# Binder strand and helix edits against a MoaD/ThiS family protein

The target is a MoaD/ThiS family protein from a Clostridia bacterium, and the binder is a minibinder of 91 residues. Structures and outcomes alike are computed: each verdict on binding rests on a predicted interface score, not on a measurement.

Target sequence: MACFYYSLKTYSAEGSFNIEGKLVLPVQDITLEDFLKEISKKLGEDLNLVSADHGDHLILVNKMRVDWEREKKMLLFDGDQLVWIAPPFGG

Starting binder sequence: GKNKYSFEFEVDGNKIKMVFEIDDDDDNEIEEPVLEVNDKYVRMGGGKSEKSSLDESVISAFEQFLDSIKENGPTLSSLKQLLRQFIRSLQ

Structure prediction before any mutation:
């Protein structure tokens, strides 16, 4: 079992939004792509599709920026943290 | 697992912060709701004699917001829609 942490943040003129959670999975590691799939199930949005369509997202793994297009197969391990910063939601 | 949601914004010069948790294993049960109005914690429910008319309005809107999340689920699309409704209900 490994514990993976995530935060999804957005900032707009109307305010700030932050969603934090963790996943405990029966694995030792998980790819970034697969971790986003698991988070997408909870949030009802395909985060991998959004990342592929827009280059203005900021993705951090353990406080280090990653390029999703090049790093979507990178592995996350027990205790790793993902931070996803999305552009403001349009009306 | 549990997700923690945090929203902070301003409506007509009043700073509003809403925090709550949802356990996706428990039918979207809302847990530990916290409401702040202008940097003051506002107790949800009970007969608080120290609540202002503004506090009562924000409490009512927050309760409706939480009920709607429970009914519709905490997807990103749903949260965006319900936050807009919350803000408009106070304007």
């Amino acid at each position: 079992m490994a514990c993976f942490y995530y935060s999804l943040k957005t900032y707009s003129a109307e305010g700030s939004f932050n969603i934090e959670g963790k996943l405990v999975l029966p694995v030792q590691d998980i790819t970034l792509e697969d971790f986003l799939k698991e988070i997408s199930k909870k949030l009802g949005e395909d985060l991998n599709l959004v990342s592929a369509d827009h280059g203005d997202h900021l993705i951090l793994v353990n406080k280090m920026r990653v390029d999703w297009e090049r790093e979507k197969k990178m592995l996350l391990f027990d205790g790793d943290q993902l931070v996803w910063i999305a552009p403001p939601f349009g009306g | 697992g549990k997700n923690k949601y945090s929203f902070e914004f301003e409506v007509d010069g009043n700073k509003i912060k809403m925090v709550f948790e949802i356990d996706d294993d428990d039918d979207n049960e809302i847990e530990e709701p916290v409401l702040e109005v202008n940097d003051k914690y506002v107790r949800m429910g009970g007969g608080k004699s120290e609540k202002s008319s503004l506090d009562e309005s924000v409490i009512s809107a927050f309760e409706q917001f939480l009920d709607s999340i429970k009914e519709n689920g905490p997807t990103l699309s749903s949260l965006k829609q319900l936050l807009r409704q919350f803000i408009r209900s106070l304007q």

## The site and the starting design

The binder's first strand lies along the target strand that runs from Ser16 to Gly21. Binder Lys4, Ser6 and Glu8 form backbone-to-backbone hydrogen bonds with target Glu20, Asn18 and Ser16. Between them, binder Tyr5 rests on target Ile19 and binder Phe7 on target Phe17. Binder Asn3 hydrogen-bonds to target Tyr6 and also touches Ile19.

Elsewhere, binder Asp24 forms a salt bridge with target Lys42. The binder's second helix adds Leu76, against target Leu43 and Glu45, Leu83, against target Phe17, and Lys80, near the target's C-terminal tail. Thr75, just before that helix, touches target Leu43 and Gly44.

Each candidate below is made from the best design so far and compared with it.

## Tyr5Arg with Lys80His

This candidate replaces an aromatic strand residue with Tyr5Arg and a helix lysine with Lys80His. Predicted affinity decreases sharply, and the starting design stays the best design so far. Tyr5 had covered target Ile19, while Lys80 had packed on target Phe89 and bonded to the backbone of Gly90. The model finds no reliable placement for the edited binder, so its new contacts cannot be read. A charged arginine is probably a poor match for greasy Ile19, though the two edits are not separated.

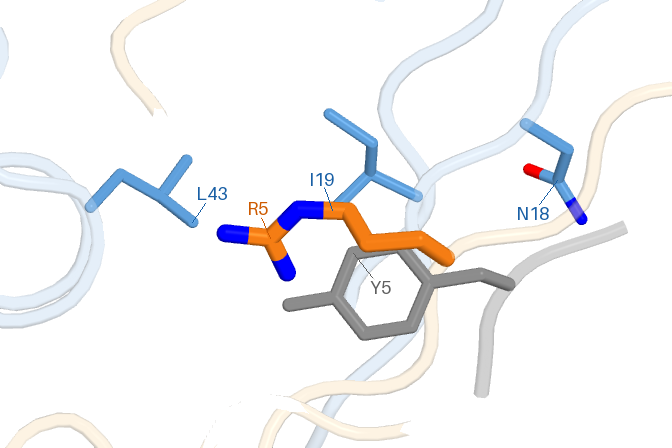
Close-up of Tyr5Arg near target Asn18, Ile19 and Leu43, with the old side chain in gray, the new one in orange and the target's residues in blue. In every panel, a dashed line is a polar contact in that particular model; some don't hold up in repeat predictions, and the text doesn't count them.

## Tyr5His with Glu8Asp

Here Tyr5His comes with Glu8Asp, which shortens an acidic side chain on the same strand. The candidate is inferior by the score, and neither edit is kept. On paper little moves: His5 still packs on target Ile19, and residue 8 keeps its backbone hydrogen bond with target Ser16. Histidine is smaller and more polar than tyrosine, so it may cover Ile19 less well, but the listed contacts do not show this.

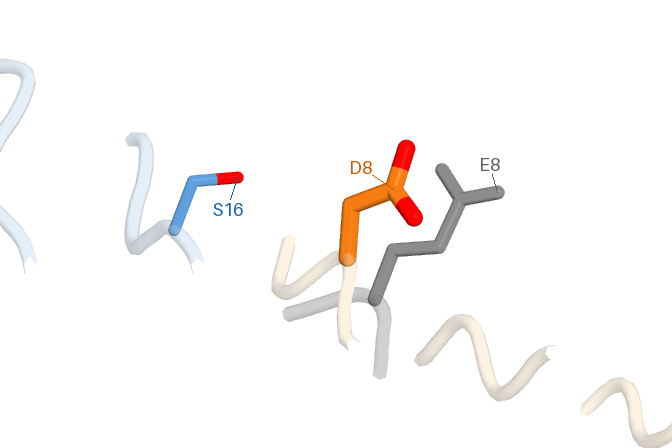
Close-up of Glu8Asp beside target Ser16.

## Glu8Met with Lys80Leu

Two charged residues become hydrophobic in this candidate, through Glu8Met and Lys80Leu. Predicted affinity stays level, so the best design so far is unchanged. Met8 keeps the backbone hydrogen bond with target Ser16, which does not depend on the side chain. Leu80 gives up the bond to the backbone of target Gly90 but packs on target Phe17 as well as Phe89. The gain in hydrophobic contact may offset the lost hydrogen bond.

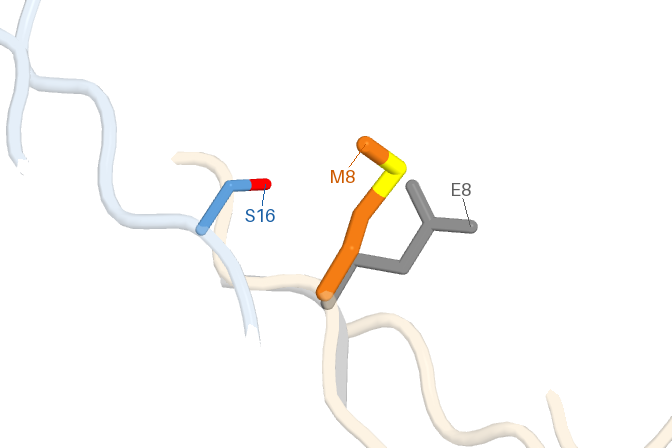
Close-up of Glu8Met beside target Ser16.

## Glu8Lys with Glu10Val

Glu8Lys reverses a charge in the strand, and Glu10Val removes another farther along. By the score this candidate is far inferior, and it is set aside. Glu8 had paired with target Ser16 through its backbone, and Glu10 had only grazed target Glu14. With the edits, the binder is no longer placed with confidence. The earlier contacts show no partner for the side chain of Glu8, so they do not explain the size of the loss.

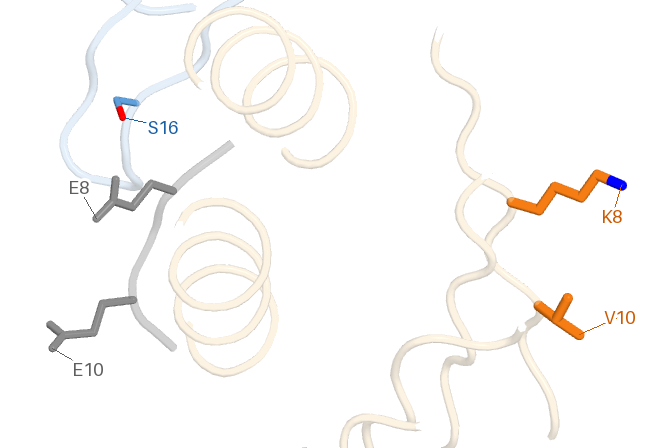
Close-up of Glu8Lys and Glu10Val near target Ser16, with the variant laid onto the earlier design's pose.

## Glu8Met with Lys80Glu

Glu8Met returns, this time beside Lys80Glu, which swaps a positive charge for a negative one. The score barely distinguishes the candidate from the best design so far, which is retained. Residue 8 again holds its backbone bond to target Ser16. Glu80 still packs on target Phe89 but no longer bonds to the backbone of Gly90. That bond to the target's tail is probably worth little in the prediction, since leucine also lost it without a penalty.

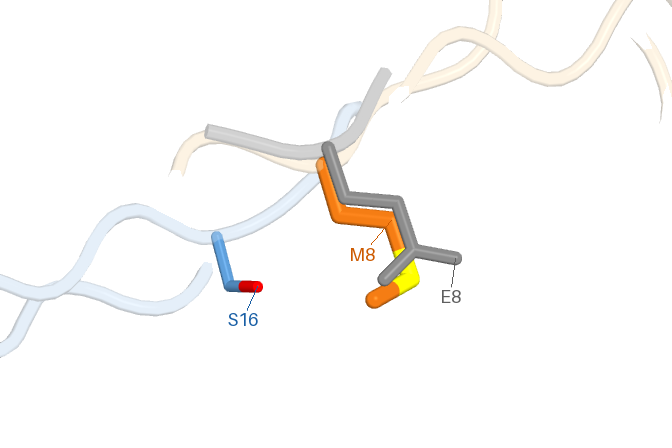
Close-up of Glu8Met beside target Ser16.

## Lys2Val with Asp24Asn

Lys2Val trades a charged residue for a hydrophobic one at the start of the strand, and Asp24Asn neutralizes the partner of target Lys42. Predicted affinity is essentially unchanged, and the edits are not carried forward. Residue 2 makes only slight contact with target Glu20 and Gly21 in either form. Asn24 loses the salt bridge and merely grazes Lys42, while binder Leu83 gains contact with target Phe89. The salt bridge may therefore contribute little, or the new contact may compensate.

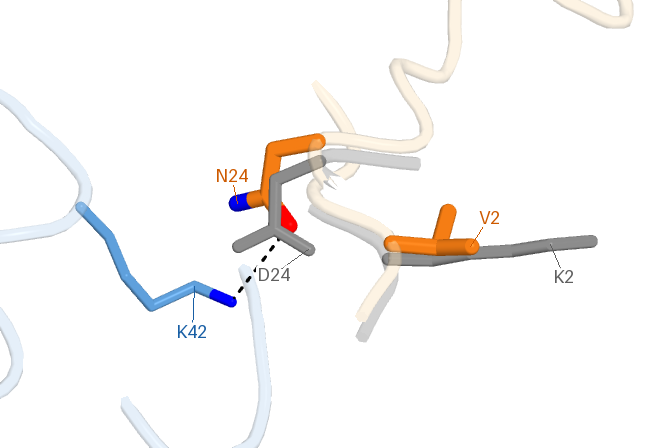
Close-up of Lys2Val and Asp24Asn near target Lys42.

## Glu8Lys with Leu79Ile

Glu8Lys appears again, now with Leu79Ile, a change of shape between two hydrophobic residues of similar size. The candidate is far inferior by the score, and the best design so far remains in place. Leu79 had made only slight contact with target Ile19. Once more the model cannot settle on a placement. Lysine at position 8 is common to two large losses with different partners, which points to its positive charge as the likely problem, although no contact shows what it would oppose.

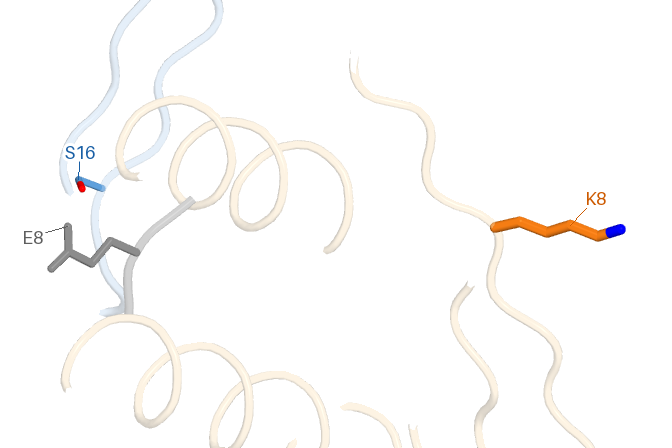
Close-up of Glu8Lys near target Ser16, with the variant laid onto the earlier design's pose.

## Asn3Leu with Thr75Trp

Asn3Leu makes the strand's edge hydrophobic, and Thr75Trp puts a large aromatic ring just before the second helix. Predicted affinity falls by a wide margin, so both edits are dropped. Asn3 had bonded to target Tyr6 and packed on Ile19, and Thr75 had packed on target Leu43 and Gly44. No dependable pose replaces those contacts. Tryptophan may simply be too bulky for the space threonine fills, but the loss cannot be assigned to either edit.

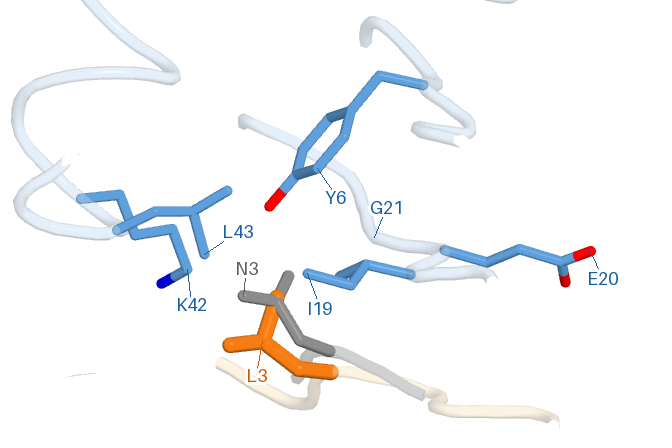
Close-up of Asn3Leu among target Tyr6, Ile19, Glu20, Gly21, Lys42 and Leu43.

## Lys4Asn with Glu8Phe

Both edits fall on residues that pair through their backbones: Lys4Asn removes a charge, and Glu8Phe exchanges one for an aromatic ring. There is no meaningful change in predicted affinity, and the best design so far stands. Asn4 keeps the backbone hydrogen bond with target Glu20, and Phe8 keeps the one with target Ser16. Because backbone atoms make these bonds, the pairing can probably survive quite different side chains.

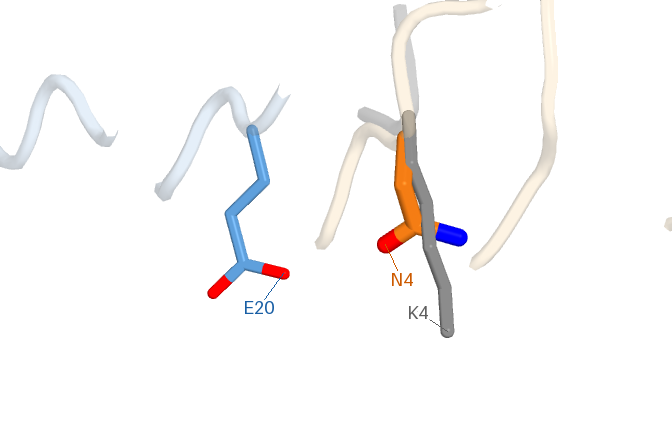
Close-up of Lys4Asn beside target Glu20.

## Gly1Pro with Ser77Ala

Gly1Pro alters the binder's first residue, and Ser77Ala removes a hydroxyl group from the second helix. The result is on a par with the best design so far, which is kept. Gly1 had no steady partner, whereas Pro1 packs on target Lys22. Ala77 loses the slight contact that Ser77 had made with target Glu45. Both changes probably lie at the margin of the interface, where a small gain or loss counts for little.

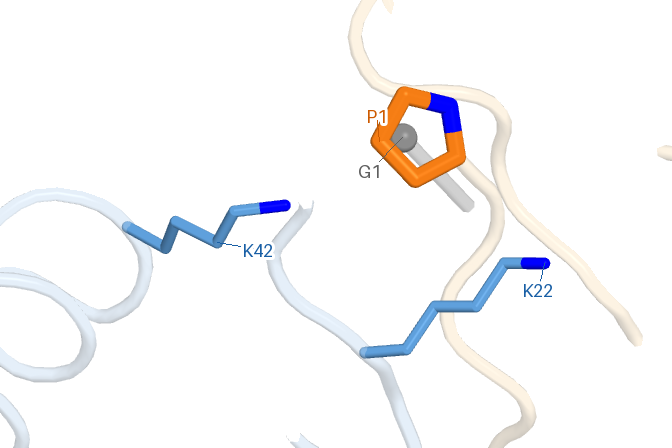
Close-up of Gly1Pro near target Lys22 and Lys42.

## Asn3Tyr with Phe9Leu

Asn3Tyr introduces a large aromatic residue, and Phe9Leu removes one farther along the strand. This candidate is inferior by the score, and the design reverts. Tyr3 packs on target Tyr6, Leu23 and Lys42 but gives up the hydrogen bond to Tyr6 and the contact with Ile19. Leu9 packs on target Glu14, where Phe9 had made only slight contact with Glu14 and Gly15. More contacts are listed at both positions, so the contacts do not explain the decline.

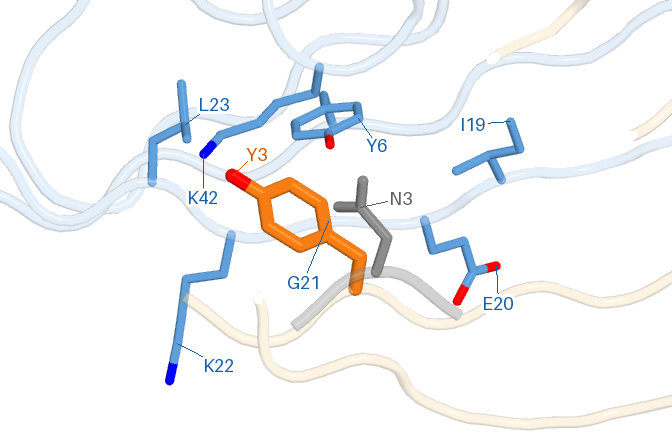
Close-up of Asn3Tyr among target Tyr6, Ile19, Glu20, Gly21, Lys22, Leu23 and Lys42.

## Asn3Ile with Lys4Arg

Asn3Ile replaces a polar residue with a hydrophobic one, and Lys4Arg exchanges one positive charge for another. Predicted affinity increases, and both edits are carried forward in the new best design so far. Ile3 gives up the bond to target Tyr6 and the contact with Ile19, and packs on target Lys42 instead. Arg4 retains the backbone hydrogen bond with target Glu20. Isoleucine may rest well against the carbon chain of Lys42, but the gain belongs to the pair.

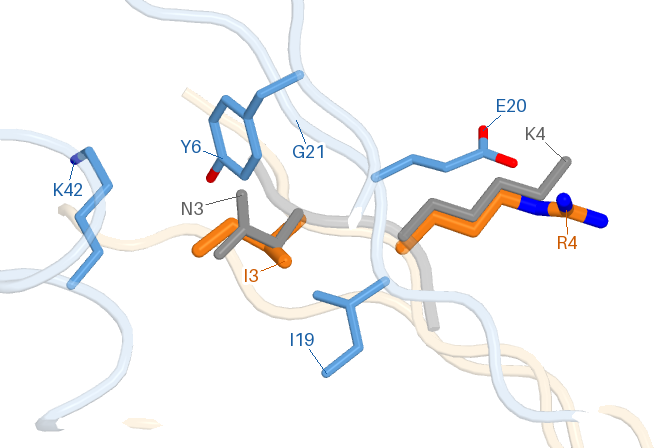
Close-up of Asn3Ile and Lys4Arg near target Tyr6, Ile19, Glu20, Gly21 and Lys42.

## Tyr5Trp with Lys80Ser

Tyr5Trp enlarges the aromatic residue over target Ile19, and Lys80Ser cuts back a long helix side chain. The candidate is inferior by the score, so the design with Ile3 and Arg4 stays in front. Trp5 packs on target Leu43 as well as Ile19, but binder Leu76 loses its own packing on Leu43. Ser80 no longer reaches target Phe89. The bulk of tryptophan may displace Leu76, though the shorter residue 80 could also contribute.

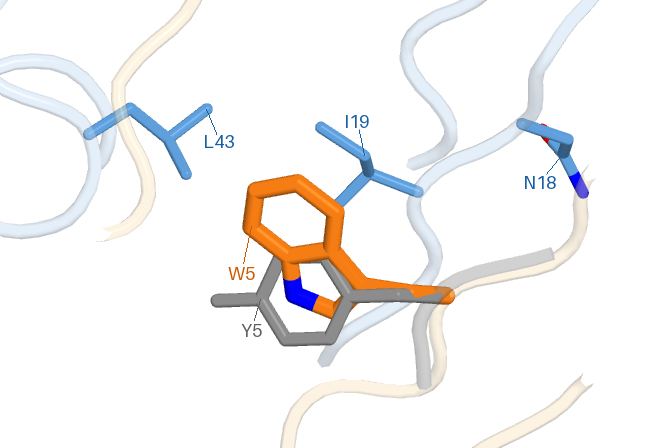
Close-up of Tyr5Trp near target Asn18, Ile19 and Leu43.

## Phe9Thr with Arg84Asp

Phe9Thr makes the end of the strand smaller and more polar, and Arg84Asp reverses a charge on the second helix. This candidate is superior by the score, and its edits join Ile3 and Arg4 in the best design so far. Thr9 hydrogen-bonds to the backbone of target Glu14. Arg84 had no steady partner, whereas Asp84 bonds to target Ser12 and to the backbone of Ala13 and Glu14. Binder Phe7 also gains packing on Glu14, Gly15 and Ser16, while Leu76 loses contact with Glu45. Short polar side chains probably suit this polar loop, but the edits are not tested apart.

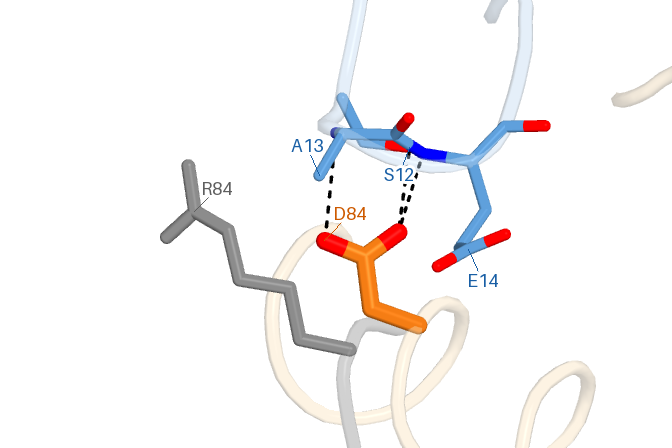
Close-up of Arg84Asp near target Ser12, Ala13 and Glu14.

## Ser6Thr with Leu83His

Ser6Thr adds a little bulk in the middle of the strand, and Leu83His brings a polar ring to the helix. Predicted affinity does not shift appreciably, and the edits are left out. Thr6 keeps the backbone hydrogen bond with target Asn18. His83 bonds to target Ser12 and packs on Gly15 and Ser16, but binder Phe7 loses its contacts with Glu14, Gly15 and Ser16. One set of contacts may be paying for the other, which would fit the level result.

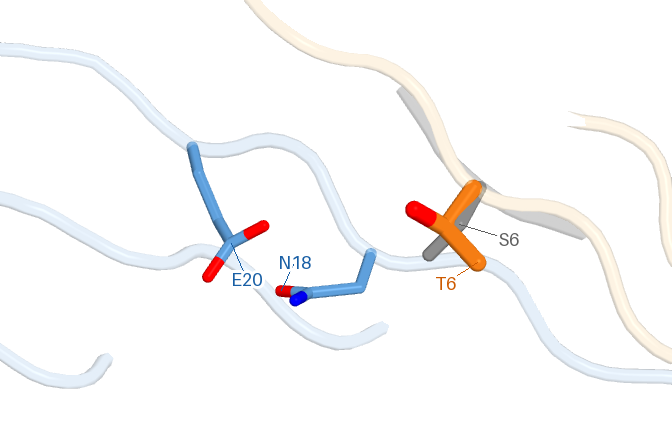
Close-up of Ser6Thr near target Asn18 and Glu20.

## Ser6Thr with Glu8Asp

Two modest edits on the strand, Ser6Thr and Glu8Asp, are combined here. The score is about the same as before, and the best design so far is retained. Both backbone hydrogen bonds persist, from residue 6 to target Asn18 and from residue 8 to target Ser16. Each edit keeps the general polarity of the residue it replaces, which is probably why little changes.

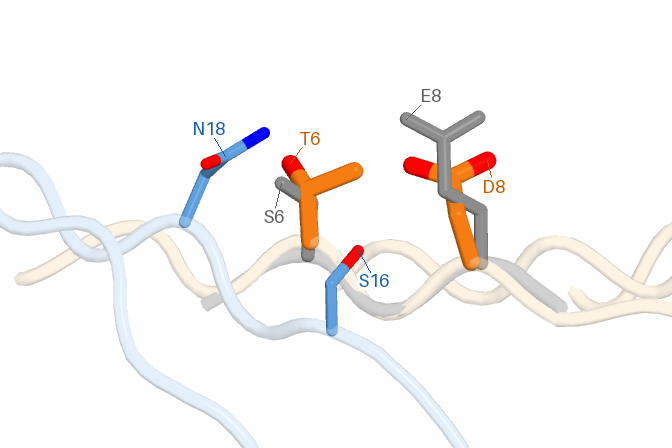
Close-up of Ser6Thr and Glu8Asp near target Ser16 and Asn18.

## Phe7Met with Glu8Asp

Phe7Met replaces an aromatic ring with a flexible, nonaromatic chain, again next to Glu8Asp. Predicted affinity decreases, and Phe7 and Glu8 are restored. Phe7 had packed on target Glu14, Gly15, Ser16 and Phe17, but Met7 reaches only Phe17. Asp8 also loses the backbone hydrogen bond with Ser16, which it kept beside Phe7 in the previous candidate. Loss of the broad aromatic face is the likelier cause, although the pair is tested only together.

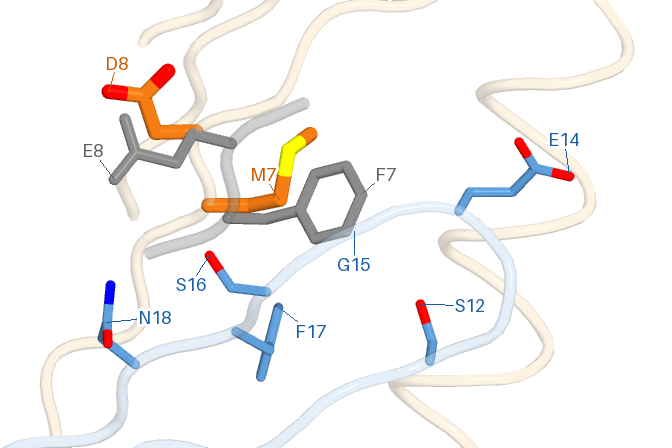
Close-up of Phe7Met and Glu8Asp among target Ser12, Glu14, Gly15, Ser16, Phe17 and Asn18.

## Ser6Thr with Asp24Glu

Ser6Thr is paired with Asp24Glu, which lengthens the acidic side chain facing target Lys42. The candidate matches the best design so far without surpassing it, and the edits are not adopted. Thr6 keeps its backbone bond to target Asn18. Glu24 retains the salt bridge and also packs on Lys42, but binder Ile3 loses its packing there, and binder Asp84 now sits close to the like charge of target Glu14. These opposing changes may roughly cancel.

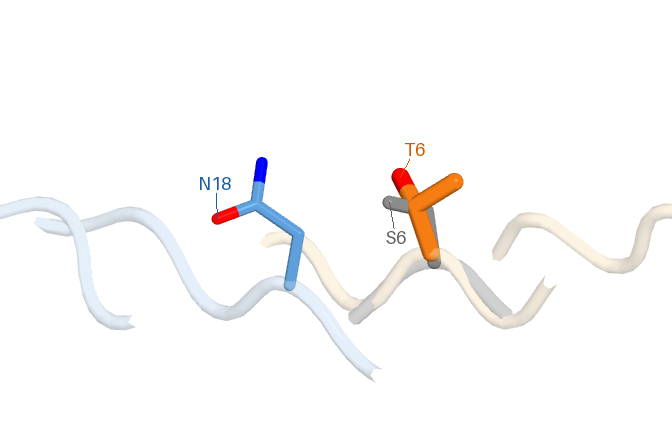
Close-up of Ser6Thr beside target Asn18.

## The final design

The overall best is the design carrying Asn3Ile, Lys4Arg, Phe9Thr and Arg84Asp. It is far superior to the starting design by the score, and its interface is modelled with confidence.

Final binder sequence: GKIRYSFETEVDGNKIKMVFEIDDDDDNEIEEPVLEVNDKYVRMGGGKSEKSSLDESVISAFEQFLDSIKENGPTLSSLKQLLDQFIRSLQ

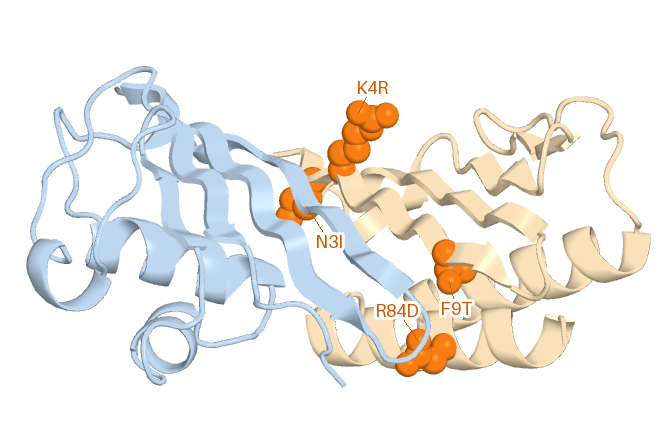
The whole final complex, with the target in pale blue, the binder in pale orange and the side chains that differ from the start shown as orange spheres.

## What this target wants from a binder

The predictions favor a binder strand that pairs with the target's Ser16 to Glu20 stretch through backbone hydrogen bonds at positions 4, 6 and 8. Side chains there have some freedom. Asparagine at 4 and threonine at 6 leave the score level, as do methionine and phenylalanine at 8. Lysine at 8 is the one to avoid, since it accompanies a large loss both times. Arginine at 4 is kept, but its share of the gain is unknown.

Between these positions, aromatic residues face the target. Tyrosine at 5, over Ile19 and Phe17, outscores every candidate carrying arginine, histidine or tryptophan, though each came with a second edit. Phenylalanine at 7 spans Glu14 to Phe17, and the one candidate with methionine there is worse. At position 3, isoleucine is favored beside Lys42. Hydrophobicity alone may not be enough, because candidates with leucine or tyrosine lose, again with other edits present.

Near the target's Ser12 to Glu14 loop, the predictions favor small or short polar side chains: threonine at 9 and aspartate at 84, which are supported only as a pair. Aspartate bonds to the loop despite the negative charge of Glu14, so matching charges is not the whole story.

On the second helix, Leu76 packs on target Thr10, Phe17 and Ile19 in the final model, and Lys80 reaches Thr10 and Tyr11. Position 80 nevertheless tolerates leucine or glutamate in the starting design. An acidic residue at 24 can pair with Lys42, yet asparagine scores level, so that salt bridge looks helpful at most. Bulk at position 75 is best treated with caution, as its only test, with tryptophan, ends in a large predicted loss shared with another edit.